A binder that lies along an exposed helix has to cover nonpolar side chains while accommodating the polar and charged groups among them. The DUF4167 domain-containing protein of Pseudolysobacter antarcticus posed this problem with a largely helical site where leucines and tyrosines were interspersed with histidines, lysines and acidic residues.

Target sequence: MKSSNKVDAQRASTAQHKELDELSHVQYHEKAVEHHKQAANQHAEAAKYYGEGDDAKAAYHAHLATGYGLLAKLHAYEANMHFSKKHSASHH

The starting design was a 66-residue minibinder with two helices: MNLRELLKMVESHRDFLVEQTAGHVQQYREDPGDFDEEEYIKLLAKMIEIADEMQELIDKIKEALQ

Modelled complex:
């Protein structure tokens, strides 16, 4: 009875941590998708303005596209950081 | 990749975007071209939003390193 209660508590805690990790990974990848879409839209605007000969407007949109692309990349790293923080905290 | 390496990378990206934003402000001040003021302000606001989001990530990493 005593060891059964301990195992049950560990299993519930482990399942809860796994669920939270999965939600965190889902959230960060959904952010990455959104920022990739924003980057694609800005690349399309940049291409449009370069094709029209408006290099100044094109440069602004290219800058935005780069920024959104970097945010998308960093969300995968943010997911890894979040997982590492939870793993380290669970050792204490 | 560890948190200190991630921090350096995000700070580098944030600094790059801030420097580029400042360059765009100077270019607009010197030669607005065909940009109307409202269009320019909207693009500038988006650049600032991106830099702010990177700053939030920097703050999270620094807090985690504490």
């Amino acid at each position: 009875m005593k060891s059964s209660n301990k195992v049950d508590a560990q299993r519930a805690s482990t399942a809860q941590h796994k669920e939270l990790d999965e939600l965190s990974h889902v959230q960060y990848h959904e952010k990455a998708v959104e920022h990739h879409k924003q980057a694609a839209n800005q690349h399309a605007e940049a291409a449009k303005y370069y094709g029209e000969g408006d290099d100044a407007k094109a440069a602004y949109h290219a800058h935005l596209a780069t920024g959104y692309g970097l945010l998308a990349k960093l969300h995968a790293y943010e997911a890894n950081m979040h997982f590492s923080k939870k793993h380290s905290a669970s050792h204490h | 990749m560890n948190l200190r390496e991630l921090l350096k990378m995000v700070e580098s990206h944030r600094d790059f975007l801030v420097e580029q934003t400042a360059g765009h402000v100077q270019q607009y001040r010197e030669d607005p071209g065909d940009f109307d003021e409202e269009e320019y302000i909207k693009l500038l606001a988006k650049m600032i939003e991106i830099a702010d989001e990177m700053q939030e990530l920097i703050d999270k990493i620094k807090e985690a390193l504490q």

Nothing was measured at the bench: all structures were computed, and each effect was judged from the predicted interface. In every round, substitutions were made in the template, meaning the best design so far, and the variant was compared with it.

## Round 1: V10A, F16T

V10A and F16T, both in binder helix 1, left predicted affinity about the same. Alanine still reached the target's Leu74, as valine had, and threonine gave up only a glancing contact with target Thr66. Neither larger side chain seemed essential, and the template was kept.

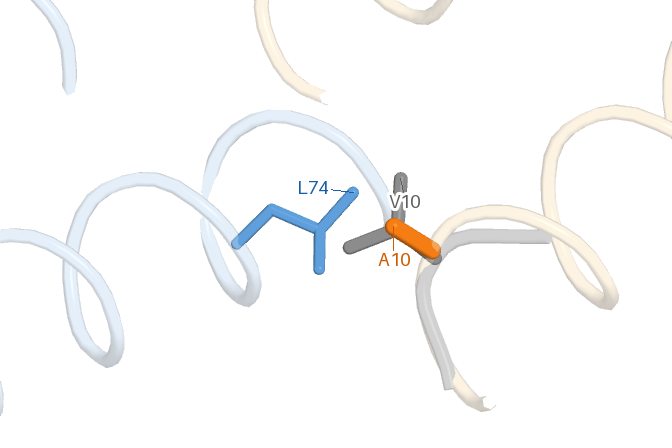
V10A beside target Leu74, with the old side chain gray, the new one orange and the target residue blue. Dashes in these pictures mark polar contacts in a single prediction; the text counts only contacts that most of the models share.

## Round 2: L43R, E53V

With L43R and E53V in helix 2, predicted affinity fell. Binder Leu43 had rested against target Tyr60 and His61, while binder Glu53 had touched target Leu71 and hydrogen-bonded to His35. The variant could not be placed reliably. Arginine's charge may have suited the aromatic patch poorly, but the substitutions were not tested separately.

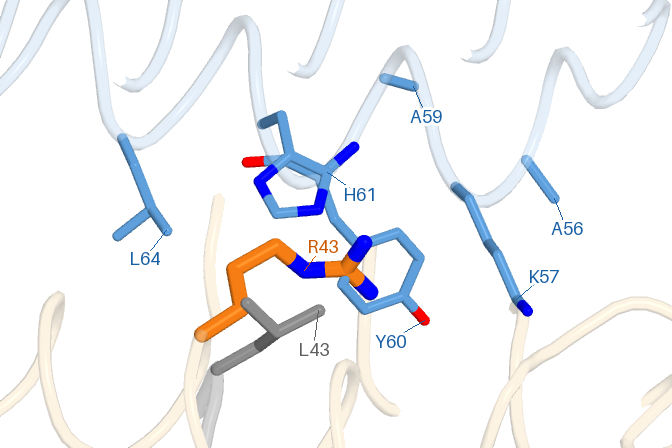
L43R laid onto the template's pose, near target Tyr60, His61 and Leu64.

## Round 3: E53A, A64G

The pair E53A and A64G came out level in the prediction and was not adopted. Alanine kept the contact with target Leu71 but lost the hydrogen bond to His35, and binder position 64 still only grazed target Lys85. Although the binder shifted, the hydrogen bond appeared dispensable.

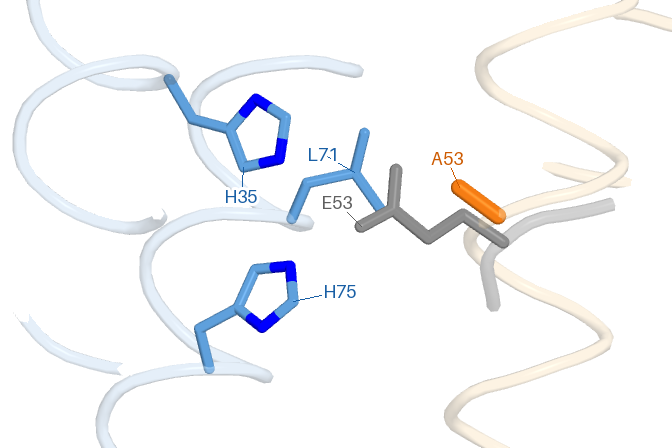
E53A with target His35, Leu71 and His75.

## Round 4: H13L, H24V

Predicted affinity fell when H13L and H24V entered helix 1. Binder His13 had covered target Leu70 and Leu74. Binder His24 had met target Ala59, Tyr60 and His63, with a backbone hydrogen bond to Tyr60. No dependable pose emerged, so it remained a conjecture that short, branched valine could not span this patch.

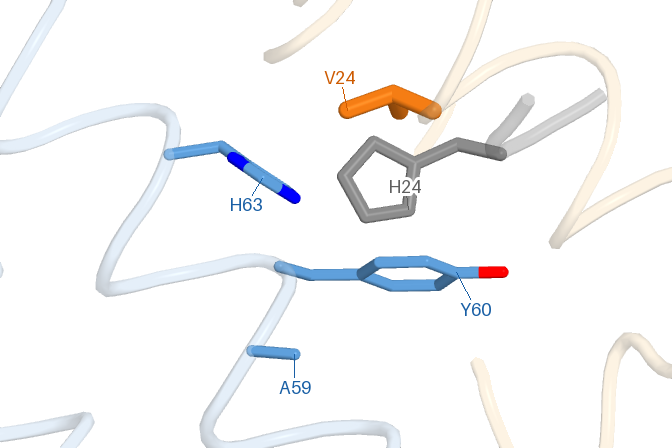
H24V with target Ala59, Tyr60 and His63.

## Round 5: H13A, L43I

A variant carrying H13A and L43I came out ahead in the prediction and became the template. Binder Ala13 only brushed target Leu70 and Leu74, while binder Ile43 stayed on target Tyr60 and exchanged His61 for Leu64. Elsewhere, binder Glu53 gained a hydrogen bond to target His75, and binder Glu39 lost its salt bridge to target Lys57. Less crowding at 13 or a better nonpolar fit at 43 could have explained the gain.

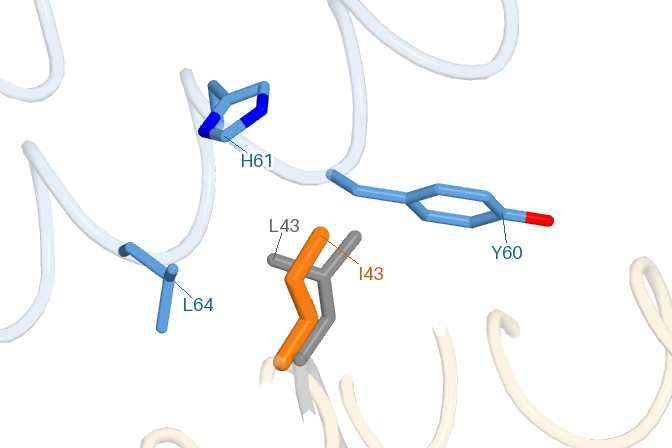
L43I with target Tyr60, His61 and Leu64.

## Round 6: K46I, A64S

K46I and A64S, in helix 2, put the variant behind in the prediction. Isoleucine retained lysine's contact with target Leu64 and added Tyr68, while binder position 64 stayed clear of the target. Binder Leu17 lost touch with target His63, but the contacts offered no clear explanation.

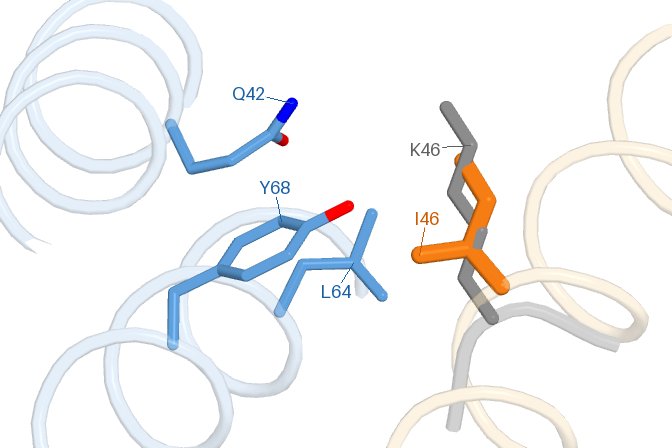
K46I with target Gln42, Leu64 and Tyr68.

## Round 7: N2D, L6Q, Q20M, A64I

Predicted affinity fell sharply with N2D, L6Q, Q20M and A64I, and the binder's placement became uncertain. Of the residues replaced, only Leu6 had been firmly engaged, joining helix 1 to target Tyr77 and Met81. A polar amide on that greasy surface was a plausible cause, though not an isolated one.

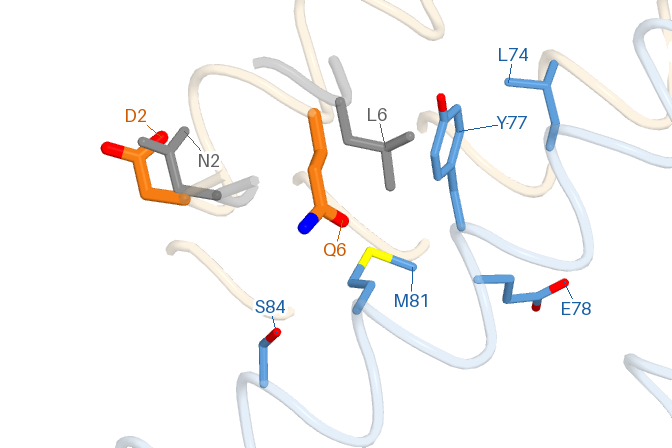
L6Q and N2D near target Tyr77, Glu78 and Met81.

## Round 8: V10D, Q20M, L57F, K60R

Together, V10D, Q20M, L57F and K60R came out far behind in the prediction, without a trustworthy pose. Binder Val10 and Leu57 had both touched target Leu74, and binder Lys60 had paired with target Glu78. Burying aspartate against leucine is costly, and phenylalanine might have crowded the same area, but neither could be singled out.

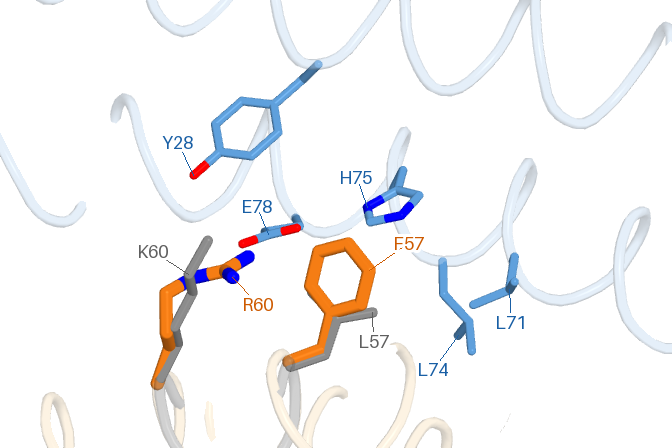
K60R and L57F laid onto the template's pose, near target Leu74, His75 and Glu78.

## Round 9: L3D, F35M, Y40A, E53Q

After the substitutions L3D, F35M, Y40A and E53Q, predicted affinity fell. In the binder's loop, Met35 preserved contact with target Lys57 and Tyr60. However, binder Asp3 drew back from target Met81, binder Ala40 no longer reached target Tyr60, and binder Gln53 lacked the hydrogen bonds to target His35 and His75. Since alanine had been tolerated at 53, lost packing seemed the likelier cause.

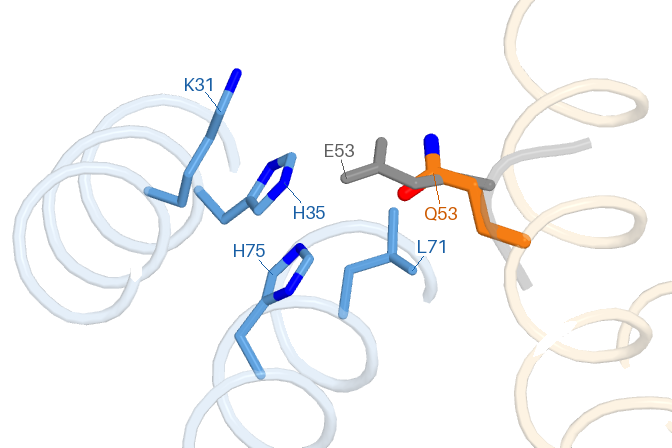
E53Q with target Lys31, His35, Leu71 and His75.

## Round 10: M1I, M9D, L17H, Y40L

The combination of M1I, M9D, L17H and Y40L came out behind in the prediction. Both replaced methionines had lain against target Tyr77, and neither successor did. Binder His17 hydrogen-bonded to target His63 but left Gly67, while binder Leu40 remained on target Tyr60. The new polar bond apparently did not repay the lost nonpolar contact.

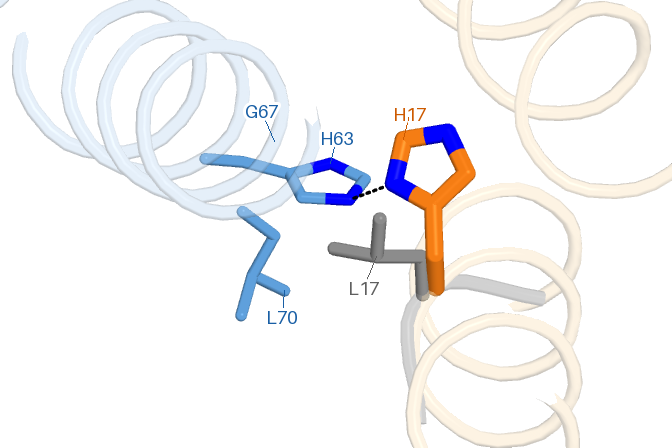
L17H with target His63, Gly67 and Leu70.

## Round 11: L17F, I61L

With L17F and I61L, predicted affinity rose greatly, and both were carried forward. In helix 1, Phe17 lay over target His63 and Gly67, as leucine had. Binder position 61 made no lasting contact before or after. Glycine leaves a hollow on a helix surface, which the larger ring may have filled more completely, although an indirect effect of I61L could not be excluded.

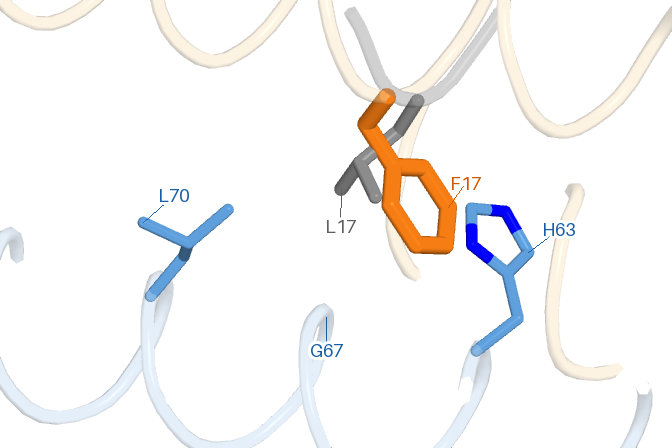
L17F with target His63, Gly67 and Leu70.

## Round 12: L3Q, F17M

Predicted affinity held steady with L3Q and F17M, so the template stood. Binder Gln3 maintained contact with target Met81, and binder Met17 covered target His63 and Gly67. A long, flexible side chain seemed able to stand in for the aromatic ring.

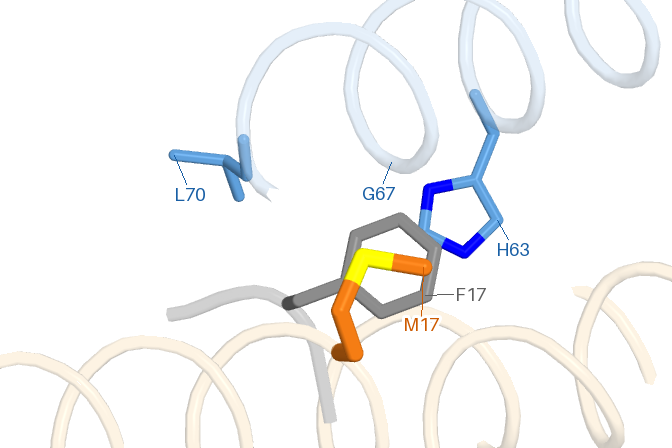
F17M with target His63, Gly67 and Leu70.

## Round 13: F17Y, Q20N

F17Y and Q20N finished about even with the template in the prediction and were not retained. Tyrosine preserved the ring's packing and added a hydrogen bond to the backbone of target His63, while the shorter binder Asn20 largely withdrew from that histidine. These effects may have cancelled, or both may have been small.

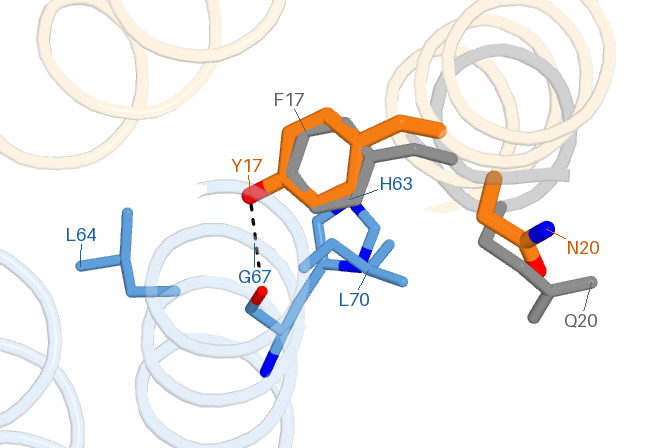
F17Y and Q20N with target His63, Leu64, Gly67 and Leu70.

## Round 14: F17I, Q20I

Predicted affinity fell on introducing F17I and Q20I. Binder Ile20 still met target His63, but binder Ile17 lost that contact and only skimmed target Gly67 and Leu70. The hydrogen bond from binder Thr21 to target His63 also disappeared. Isoleucine, which branches close to the backbone, probably lacked the reach of phenylalanine, methionine or tyrosine at 17.

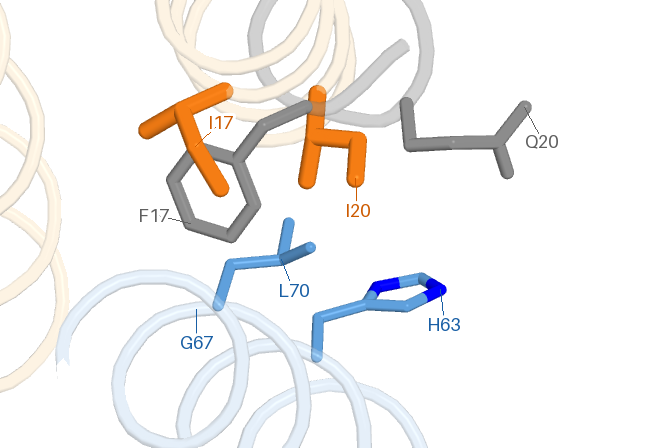
F17I and Q20I with target His63, Gly67 and Leu70.

## Round 15: Q20R, Y28A, M47E, L57A

The variant with Q20R, Y28A, M47E and L57A came out behind in the prediction. Contacts at binder positions 20 and 28 changed little. In helix 2, Met47 had spanned target Tyr60, His63 and Leu64, whereas glutamate lost Tyr60. Binder Ala57 scarcely reached target Glu78, whose salt bridge to binder Lys60 broke. Both charge in a packed region and reduced coverage may have contributed.

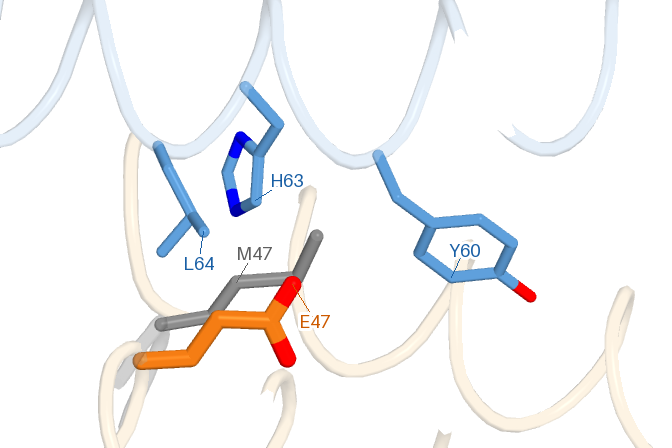
M47E with target Tyr60, His63 and Leu64.

## Round 16: Y28R, E39Q

Y28R and E39Q made little difference to predicted affinity, and the template was unchanged. Binder position 28 stayed at the fringe of target Tyr60. Neutral Gln39 in helix 2 gave up a salt bridge with target Lys57, suggesting that this ion pair, which had come and gone in earlier models, contributed little.

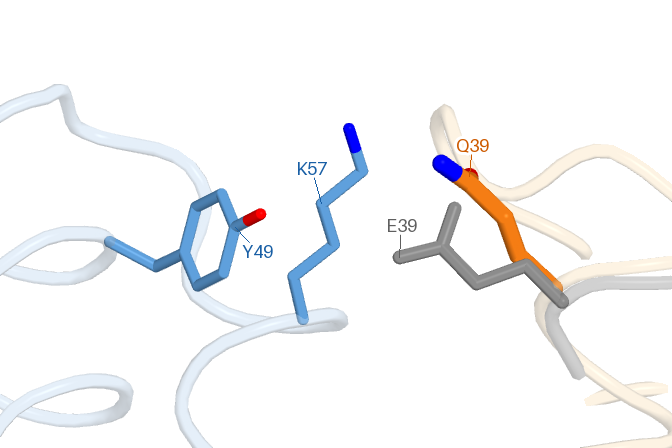
E39Q with target Tyr49 and Lys57.

## Round 17: Y40F, I50F, M54F, K60N

Predicted affinity fell steeply with Y40F, I50F, M54F and K60N, all in helix 2. Binder Ile50 had fitted against target Gly67, Tyr68 and Leu71, and binder Met54 against target Leu70 and Leu71. Rigid rings on successive turns may have overfilled this space, and asparagine could not replace lysine's salt bridge to target Glu78. With no reliable pose, the cause stayed unresolved.

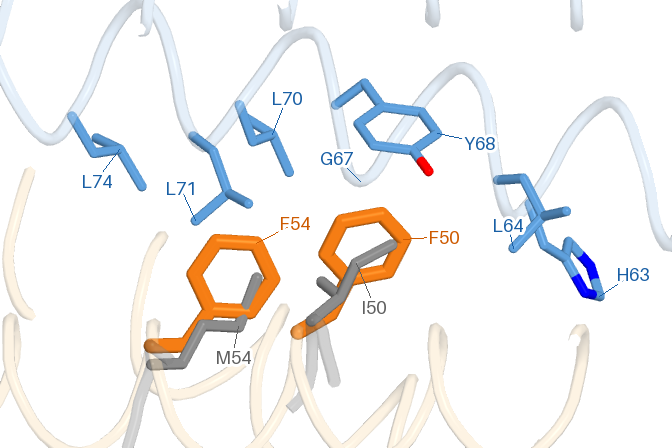
I50F and M54F near target Gly67, Tyr68, Leu70 and Leu71.

## Round 18: M9P, A64D

M9P with A64D came out behind in the prediction. Binder Met9 had covered target Leu74 and Tyr77, whereas proline merely grazed Tyr77. Binder Asp64 acquired only marginal contact with target Met81 and Lys85. Proline lacks a backbone amide hydrogen, so it may have disturbed helix 1 as well as removing packing.

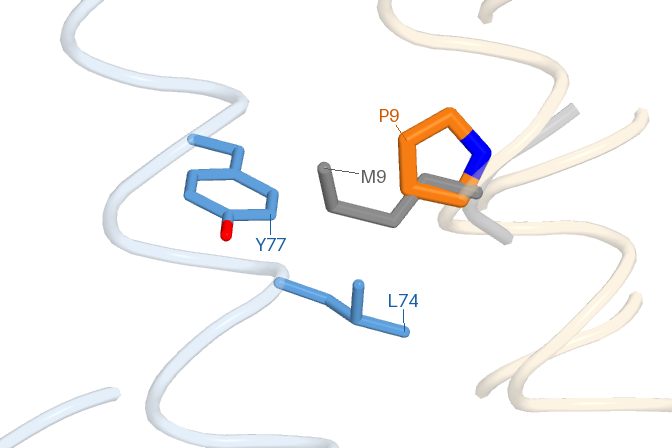
M9P with target Leu74 and Tyr77.

## Round 19: D15A, Q20H, H24Q, Y40F

With D15A, Q20H, H24Q and Y40F, predicted affinity rose, and the variant became the template. Binder Gln24 stayed against target Tyr60 and His63 and formed a hydrogen bond to the backbone of Ala59. Binder Phe40 held target Tyr60 without a hydroxyl, binder His20 eased away from target His63, and binder position 15 remained out of contact. Binder Phe16 also settled on target Leu70, and binder Phe17 gained a backbone hydrogen bond to target His63. Glutamine's flexible amide may have helped, as may alanine's preference for helices, but the credit belonged to the set.

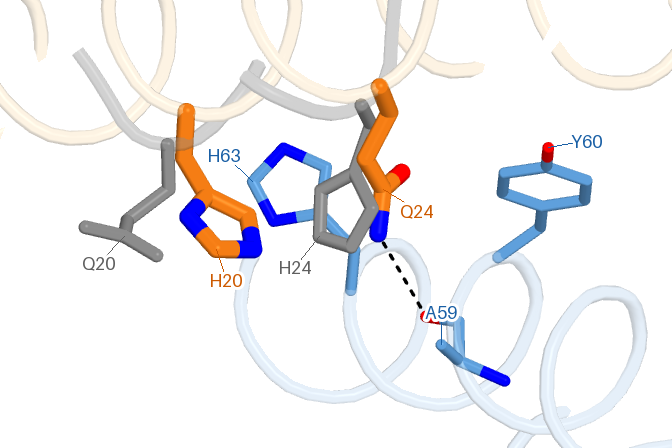
H24Q and Q20H with target Ala59, Tyr60 and His63.

## The resulting design

The best design came from round 19 and stood far ahead of the start in the prediction. It carried H13A, D15A, L17F, Q20H, H24Q, Y40F, L43I and I61L.

Final sequence: MNLRELLKMVESARAFFVEHTAGQVQQYREDPGDFDEEEFIKILAKMIEIADEMQELIDKLKEALQ

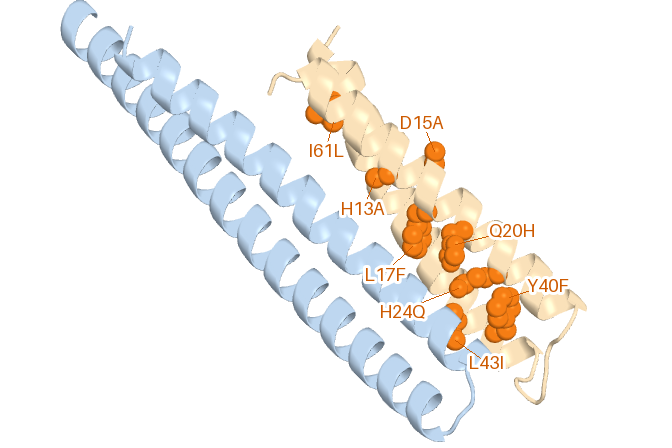
The final complex, with the target pale blue, the binder pale orange and side chains that differ from the start shown as orange spheres.

The predictions favored a continuous, mostly nonpolar face built from both binder helices, although grouped substitutions made each position's preference an inference. At one end, binder Leu6, Met9 and Val10 covered the patch formed by target Leu74, Tyr77 and Met81. In the middle, binder Ile50 and Met54 met the surface around target Leu71. At the other end, binder Phe35, Phe40, Ile43 and Met47 surrounded target Tyr60.

Over target His63 and Gly67, the predictions favored a large side chain at binder position 17, with phenylalanine, tyrosine and methionine faring alike. Small alanine at 13 and hydrogen-bonding glutamine at 24 each accompanied a gain. Binder Lys60 retained its salt bridge to target Glu78, whereas the polar contacts of binder Glu39 and Glu53 appeared expendable.

The predictions disfavored variants that put charge at binder positions 9, 10, 43 or 47, a polar group at 6, or proline within helix 1. The same held for those with isoleucine at 17 or 46, valine at 24, alanine at 40, or aromatic rings at both 50 and 54. Overall, they favored nonpolar side chains sized to the space available, with charged groups kept toward the rim.